The binder covers a patch on the ribosomal protein S18 acetylase RimI from Jiangella that takes in the strand and loop at the start of the chain, a loop with two neighbouring prolines, and the end of a helix. The patch mixes small nonpolar surfaces with exposed backbone and a few charged side chains.

Target sequence, possibly one domain of the protein: MEIRATDPESDLARRCLSAFADELRVRFPEGFDDGDLVAARELVPPGGVLLVATADRGTGLACGAVRTIAPATGELRHMWVHPDARGQGLGRRLLGELEAHATTLGLTTLKLGTHAVLTEAVQLYRSAGYAGVEPYGDTPHVHHWFAKQLTQAADAP

Starting design, a minibinder of 78 residues: SSERERKKAGFFLRNLGMFMVYQENKFRDLLAKIEEEKEKGEISDEEAREKLRKFEKKAEEDFKDFLERLKERMKEMQ

Structure prediction before any mutation:
Amino acid sequence: MEIRATDPESDLARRCLSAFADELRVRFPEGFDDGDLVAARELVPPGGVLLVATADRGTGLACGAVRTIAPATGELRHMWVHPDARGQGLGRRLLGELEAHATTLGLTTLKLGTHAVLTEAVQLYRSAGYAGVEPYGDTPHVHHWFAKQLTQAADAP
Amino acid sequence: SSERERKKAGFFLRNLGMFMVYQENKFRDLLAKIEEEKEKGEISDEEAREKLRKFEKKAEEDFKDFLERLKERMKEMQ
């Protein structure tokens, strides 16, 4: 199993993001509009990254993204784990990789908002050191707002 | 200040490194797909060359876009 930066417009990424959107449409009583997905250009360097976890045969098992929303502040988006890969710590592992990439991007704070029905996501973020914060946006259907201060990057020569 | 200059240089180099890895991953995926399609008889040598030429053109465009966006973010580091 490999986790790596992936082109958001690749077939692999599109399949993962489609599965993510499909799940949200089922789970959100309000539905989910694919137009609420973050634009691909925000999910590539220099300001963003999309990570995809793949099985040995190239099947997408999970994805997640970071984008820059303000100087030194990033936002976690599109966190998804394939149903067949759940319960094995993959979500926490992916989150750790996203945090490492966020540090490389120059981000010191990561924020996110999530829907209350996604109780497993809420548990993941709390267990990973994210704290509840005041809403920083007005995105519809977001009930929990979280933030985490990333480890301060060491000064490099 | 000299500290600001070092931070900007580090930021530039780290983001360039991420971009190069990102482009390398896209290239490797394209090559793997071309190899698979050739083994299945689904693509000619000419079609494979065209895919590589298109990738090269797109990669050049993506690099120019990357540099423009990176310069904008570095202005925000004042």
């Amino acid at each position: 199993m490999e986790i790596r930066a992936t082109d958001p417009e690749s077939d692999l990424a599109r399949r993962c993001l489609s599965a993510f959107a499909d799940e949200l449409r089922v789970r959100f009583p309000e539905g989910f509009d694919d137009g609420d997905l973050v634009a691909a250009r925000e999910l590539v360097p220099p300001g963003g990254v999309l990570l995809v976890a793949t099985a040995d045969r190239g099947t997408g098992l999970a994805c997640g993204a970071v984008r820059t929303i303000a100087p030194a502040t990033g936002e976690l988006r599109h966190m998804w784990v394939h149903p067949d890969a759940r319960g094995q710590g993959l979500g926490r592992r992916l989150l750790g990789e996203l945090e490492a990439h966020a540090t490389t991007l120059g981000l010191t704070t990561l924020k996110l908002g999530t829907h209350a029905v996604l109780t497993e996501a809420v548990q993941l973020y709390r267990s990973a050191g994210y704290a509840g914060v005041e809403p920083y946006g007005d995105t519809p259907h977001v009930h929990h707002w979280f933030a985490k201060q990333l480890t301060q990057a060491a000064d490099a020569p | 200040s000299s500290e600001r200059e070092r931070k900007k240089a580090g930021f530039f180099l780290r983001n360039l490194g991420m971009f190069m890895v990102y482009q390398e991953n896209k290239f490797r995926d394209l090559l793997a797909k071309i190899e698979e399609e050739k083994e299945k008889g689904e693509i000619s040598d000419e079609e494979a060359r065209e895919k590589l030429r298109k990738f090269e053109k797109k990669a050049e465009e993506d690099f120019k876009d990357f540099l423009e966006r990176l310069k904008e973010r570095m202005k925000e580091m004042q």

All structures here are predictions, and each effect on binding is inferred from those models rather than measured.

Two binder helices lie across the patch. On the first, F11, R14 and M18 face the target's H101 to G106, N15 and F19 meet its prolines, and Y22 fits between its D7, V44 and P45. The stretch from N25 to K33 continues along the target's R4, A5, D7 and D11. On the second helix, F66, R69, L70 and R73 gather around the target's P46. Each mutant carries one change in the binder and is compared with the parent, the best design up to that point.

The first mutant changes R to H at position 14, and the predicted effect is strongly negative. In the parent, this first-helix arginine lies against the target's T104 and donates a hydrogen bond to its backbone. Histidine keeps the contact but not the bond. A short, mostly uncharged ring may be a poor substitute for a long cation at the end of a target helix. The parent stays.

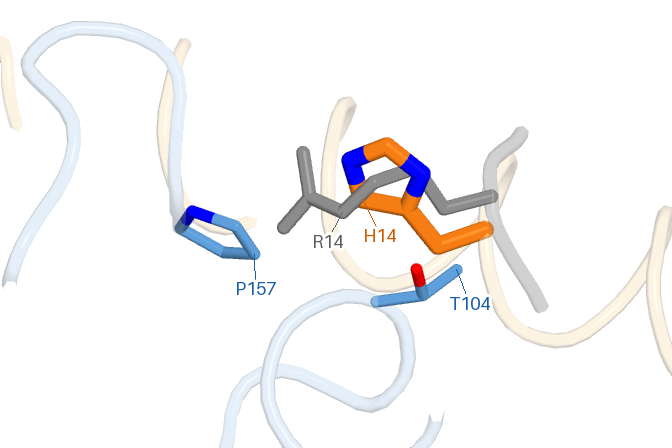
R to H at position 14 beside the target's T104 and P157, with the old side chain gray, the new one orange and target residues blue. Dashes in these pictures mark polar contacts in a single prediction; some don't hold up in repeat predictions, and the text doesn't count them.

Changing Y to N at position 22 is expected to hurt. The tyrosine ring spans the target's D7, V44 and P45, whereas asparagine reaches only P45. The smaller polar side chain probably leaves too much of the space between these two target loops unfilled, and the tyrosine is retained.

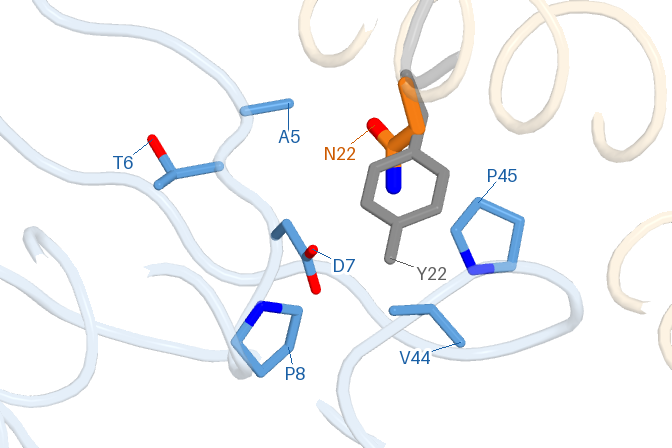
Y to N at position 22, with the target's A5 to P8, V44 and P45.

With F to M at position 11, the predicted effect is negligible. Phenylalanine rests on the target's G106, while methionine only grazes L105 and G106. A looser fit seems to cost little at this edge of the interface, but it brings no advantage and is not carried forward.

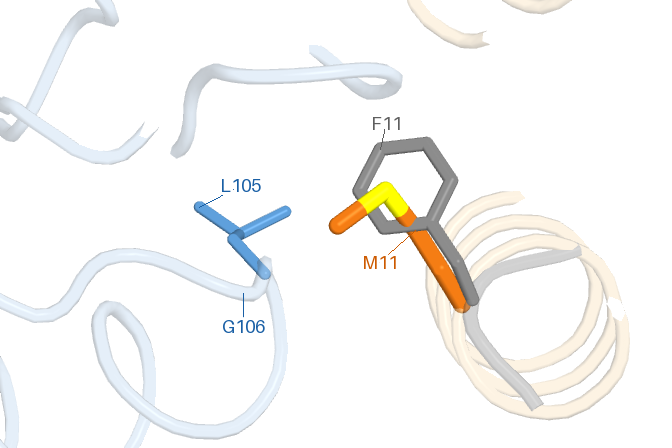
F to M at position 11, near the target's L105 and G106.

K to E at position 7 is expected to make no real difference. Neither side chain holds a lasting contact with the target from this early part of the first helix, which likely explains why reversing the charge is tolerated. The lysine remains.

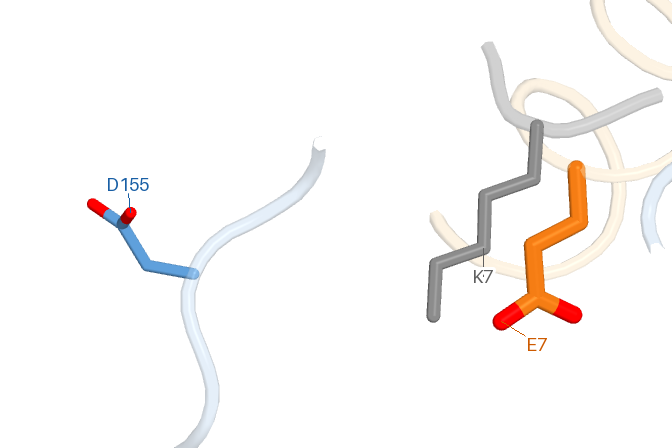
K to E at position 7, shown with the target's D155.

For R to I at position 14, the predicted effect is negative. Isoleucine still touches the target's T104 but cannot donate a side-chain hydrogen bond. One helical turn away, the binder's M18 also loses the target's H101 and T104. A branched, uncharged residue may seat this part of the helix less well, and a new hydrogen bond from the binder's Y22 to the target's D7 does not rescue the mutant.

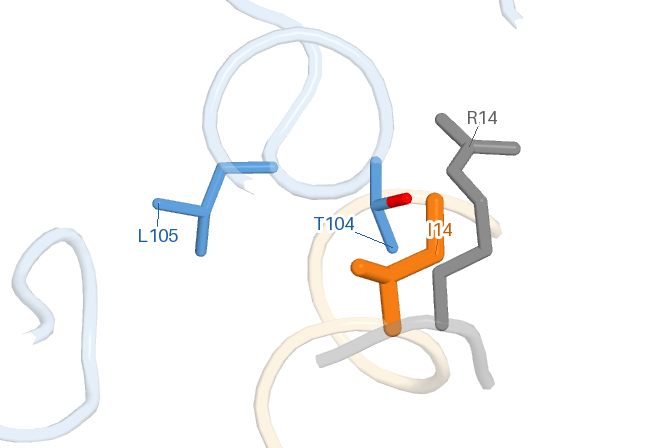
R to I at position 14, next to the target's T104 and L105.

E to D at position 76 leaves the prediction essentially unchanged. Near the end of the second helix, glutamate only brushes the target's P71, and the shorter aspartate has no regular partner. So faint a contact appears dispensable. The parent stands.

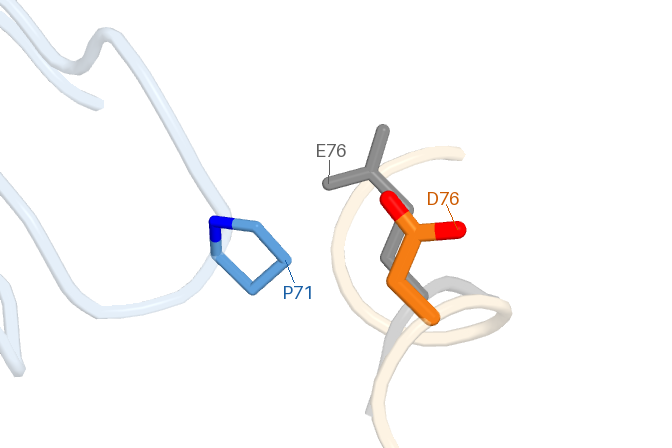
E to D at position 76, with the target's P71.

The change from L to P at position 70 is expected to hurt badly. Both residues touch the target's P46, but the binder's R73 no longer rests against that ring in the mutant. Proline lacks a backbone NH and tends to bend a helix, so a plausible cause is distortion of the segment that presents several side chains to P46. Leucine is kept.

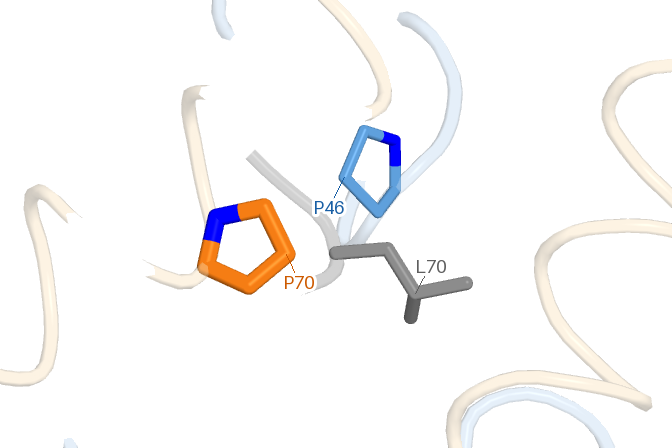
L to P at position 70, against the target's P46.

The next mutant has R to I at position 69, and its predicted effect is neutral. The arginine touches the target's P46 and hydrogen bonds to the backbone of R41, at the price of bringing two positive charges close together. Isoleucine keeps only the P46 contact. Losing the bond and relieving the repulsion may offset each other, though other contacts shift too: the binder's F66 leaves the target's P45, and its L70 leaves P46. The parent is unchanged.

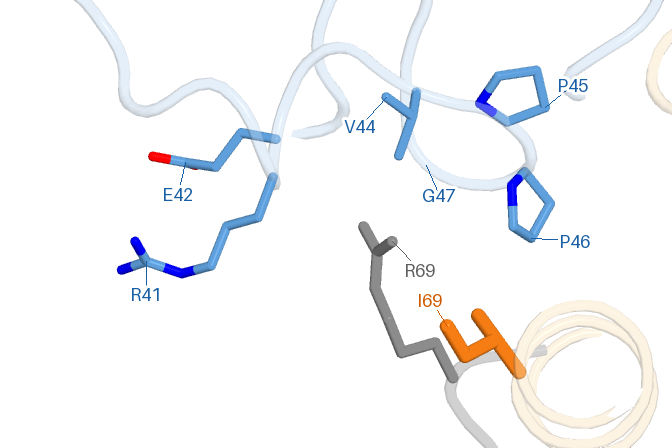
R to I at position 69, with the target's R41, E42 and V44 to G47.

Y to H at position 22 is expected neither to help nor to hurt. Histidine preserves the tyrosine's contacts with the target's D7, V44 and P45. Set beside the asparagine result, this suggests that a flat ring bridging the two loops matters more than the tyrosine hydroxyl. With nothing gained, tyrosine stays.

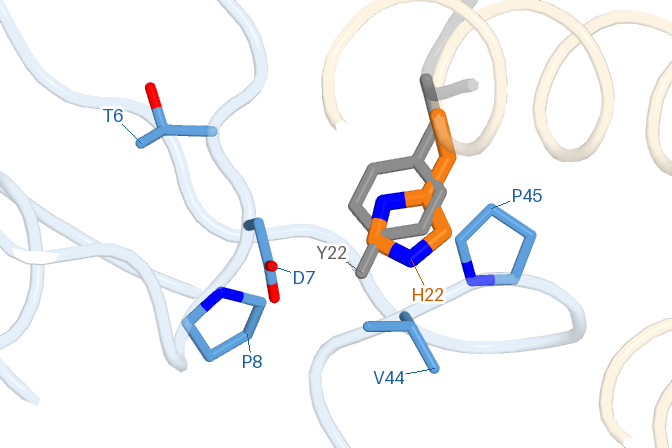
Y to H at position 22, among the target's T6, D7, P8, V44 and P45.

A negative effect is predicted for N to F at position 25. The asparagine lies against the target's R4 and hydrogen bonds to the backbone of A5. Phenylalanine keeps the R4 contact but has no polar group for the backbone. Exposed strand backbone probably suits a small amide better than a bulky nonpolar ring, and the change is dropped.

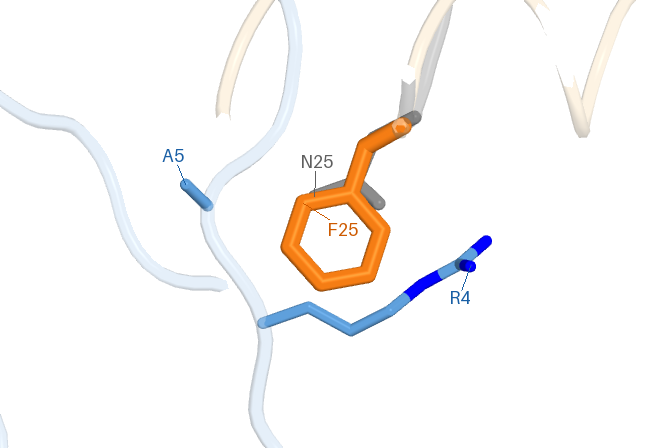
N to F at position 25, beside the target's R4 and A5.

F to L at position 66 has a large negative predicted effect. Phenylalanine covers the target's P45 and P46, while leucine reaches only P46. The binder's F19 also comes off P45, and its R73 off the P46 ring. Aromatic faces stack well on prolines, so the phenylalanine may organise this whole cluster. The missing P45 contact alone is an incomplete explanation, since the position 69 mutant loses it without penalty. The parent keeps F66.

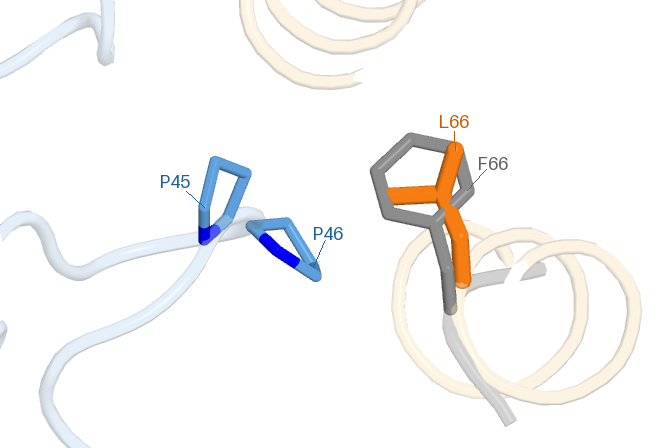
F to L at position 66, over the target's P45 and P46.

R to D at position 28 is expected to have little effect. The arginine sits near the like charge of the target's R4. Aspartate removes that pairing but forms no stable contact of its own, perhaps because it is too short to reach. The binder's N25 picks up a hydrogen bond to R4, yet the mutant does not displace the parent.

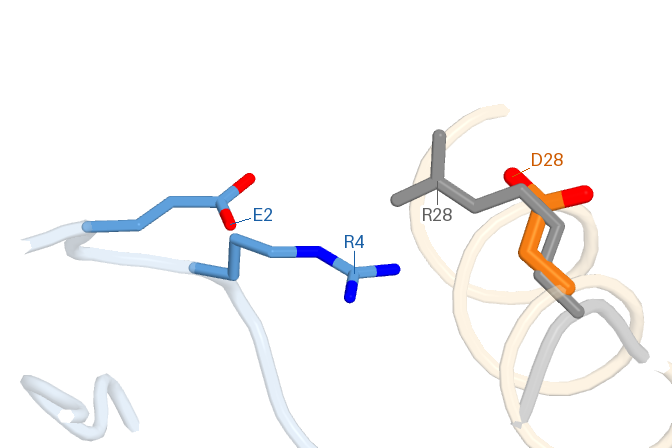
R to D at position 28, with the target's E2 and R4.

R to K at position 14 is expected to help. Lysine gives up the backbone hydrogen bond to the target's T104 and only skims that residue, so its own contacts do not explain the gain. Elsewhere, the binder's N15 settles against T104, Y22 reaches the target's A5, and R73 adds a hydrogen bond to the backbone of L105, although F19 loses P45 and R73 lies less closely on T68. Histidine and isoleucine lack the same bond to T104 and fare worse, so lysine may work by keeping a flexible positive side chain while letting its neighbours settle. This mutant becomes the parent.

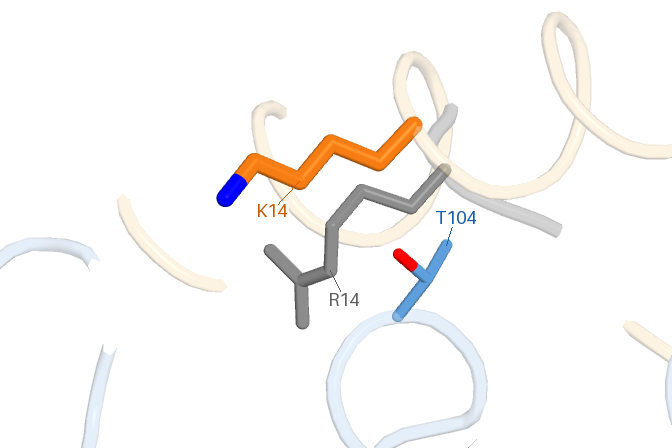
R to K at position 14, near the target's T104.

On this parent, Y to W at position 22 has a negative predicted effect. Tyrosine now touches the target's A5, D7, V44 and P45, and tryptophan holds only V44 and P45. The binder's R73 also loses its hydrogen bond to the backbone of P46. The larger ring may not fit between the loops; like asparagine, it loses D7, which histidine keeps. Tyrosine is retained.

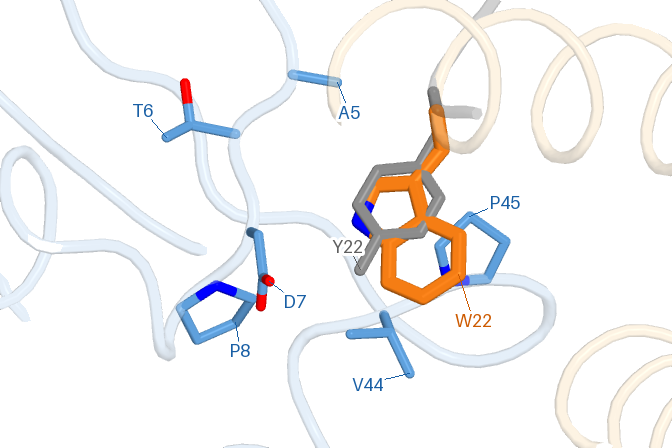
Y to W at position 22, with the target's A5 to P8, V44 and P45.

No appreciable effect is predicted for D to S at position 65. In the current parent, this second-helix aspartate forms a salt bridge with the target's R41, and serine has no persistent contact. An ion pair at the rim may be worth little because water competes for both charges. The aspartate stays.

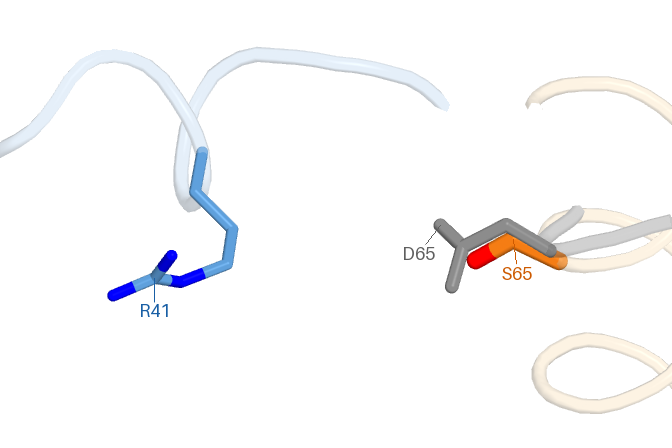
D to S at position 65, beside the target's R41.

R to Q at position 73 is expected to hurt severely. The arginine lies along the target's P46 and hydrogen bonds to T68 and to the backbones of P46 and L105, linking separate parts of the target. Glutamine retains only the contact with the proline. The binder's F11 and N15 also lose the target's L105 and T104, respectively. Arginine's reach and multiple donors appear to steady both binder helices, and the change is discarded.

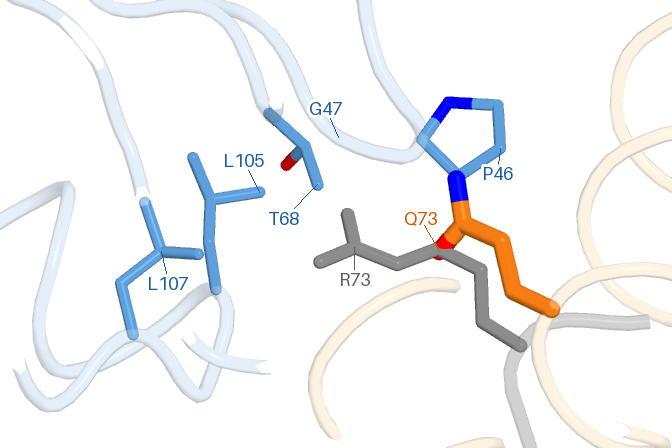
R to Q at position 73, with the target's P46, G47, T68, L105 and L107.

For K to R at position 26, the predicted effect is positive. Lysine already touches the target's D7, and arginine keeps that contact while adding a salt bridge. Its broad guanidinium group likely meets the carboxylate in a geometry that lysine does not achieve here. The binder's Y22 also gains the target's T6. This mutant, carrying K14 and R26, is the new parent.

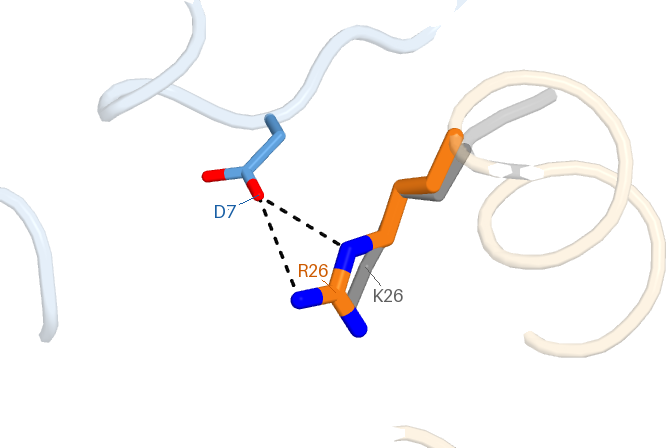
K to R at position 26, next to the target's D7.

K to E at position 7, now made on this parent, is expected to be neutral. As before, neither residue engages the target consistently, so the charge here still seems unimportant. Lysine is left in place.

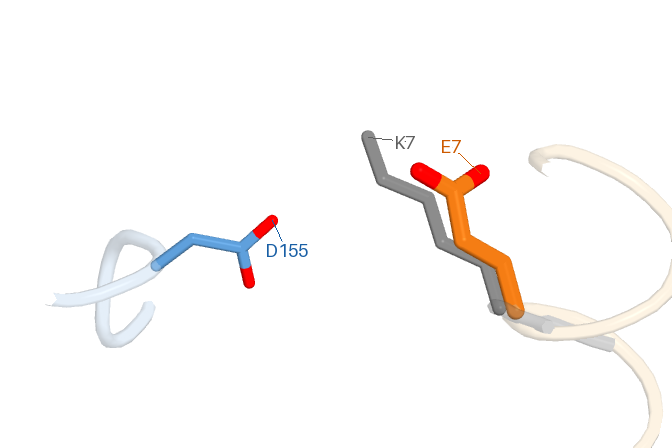
K to E at position 7 in the updated parent, with the target's D155.

Changing R to A at position 73 is expected to hurt. Alanine reaches none of the arginine's target partners, P46, T68 and L105, and the binder's F11, N15 and Y22 lose the target's L105, T104 and A5, respectively. This again points to the arginine as an anchor. The contacts do not explain why the penalty is milder than for glutamine, which was tried on a different parent. Arginine stays.

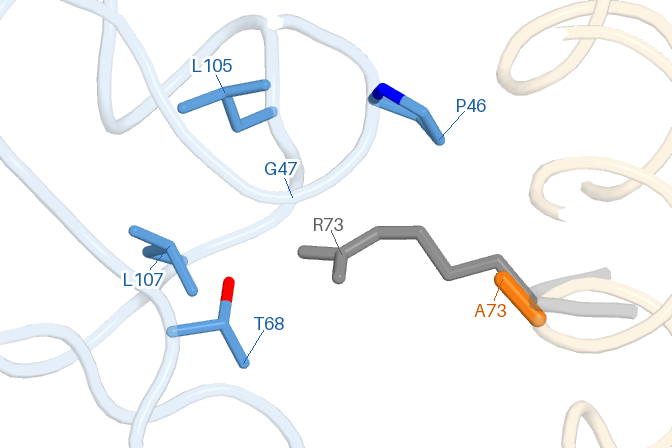
R to A at position 73, with the target's P46, G47, T68, L105 and L107.

The best design carries R to K at position 14 and K to R at position 26. It is predicted to bind far better than the starting design, and its interface is modelled with confidence.

Final sequence: SSERERKKAGFFLKNLGMFMVYQENRFRDLLAKIEEEKEKGEISDEEAREKLRKFEKKAEEDFKDFLERLKERMKEMQ

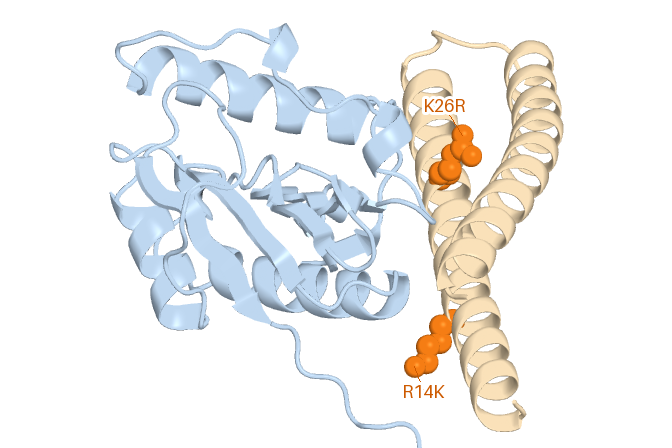
The whole final complex, with the target pale blue, the binder pale orange and the side chains that differ from the start as orange spheres.

For this target, the predictions favor a binder that covers its P45 and P46 and holds the polar groups on either side. On the binder's second helix, that means an aromatic F66 over the prolines, a helix-compatible residue such as L70 beside it, and R73 reaching the target's T68 and the backbones of P46 and L105. On the first helix, they favor lysine at position 14, a medium-sized ring such as tyrosine or histidine at 22, a small hydrogen-bonding residue at 25 for the backbone of the target's A5, and arginine at 26 for its D7. The binder's N15 and M18 meet the target's helix end, and its D29 and K33 pair with the target's R4 and D11, but these positions are untested.

Binder positions 7, 11, 28, 65, 69 and 76 each tolerate the one substitution tried there. The changes the predictions disfavor are histidine or isoleucine at 14, a ring that is missing or oversized at 22, a bulky nonpolar group at 25, leucine in place of the aromatic at 66, proline at 70, and a shorter, uncharged side chain at 73.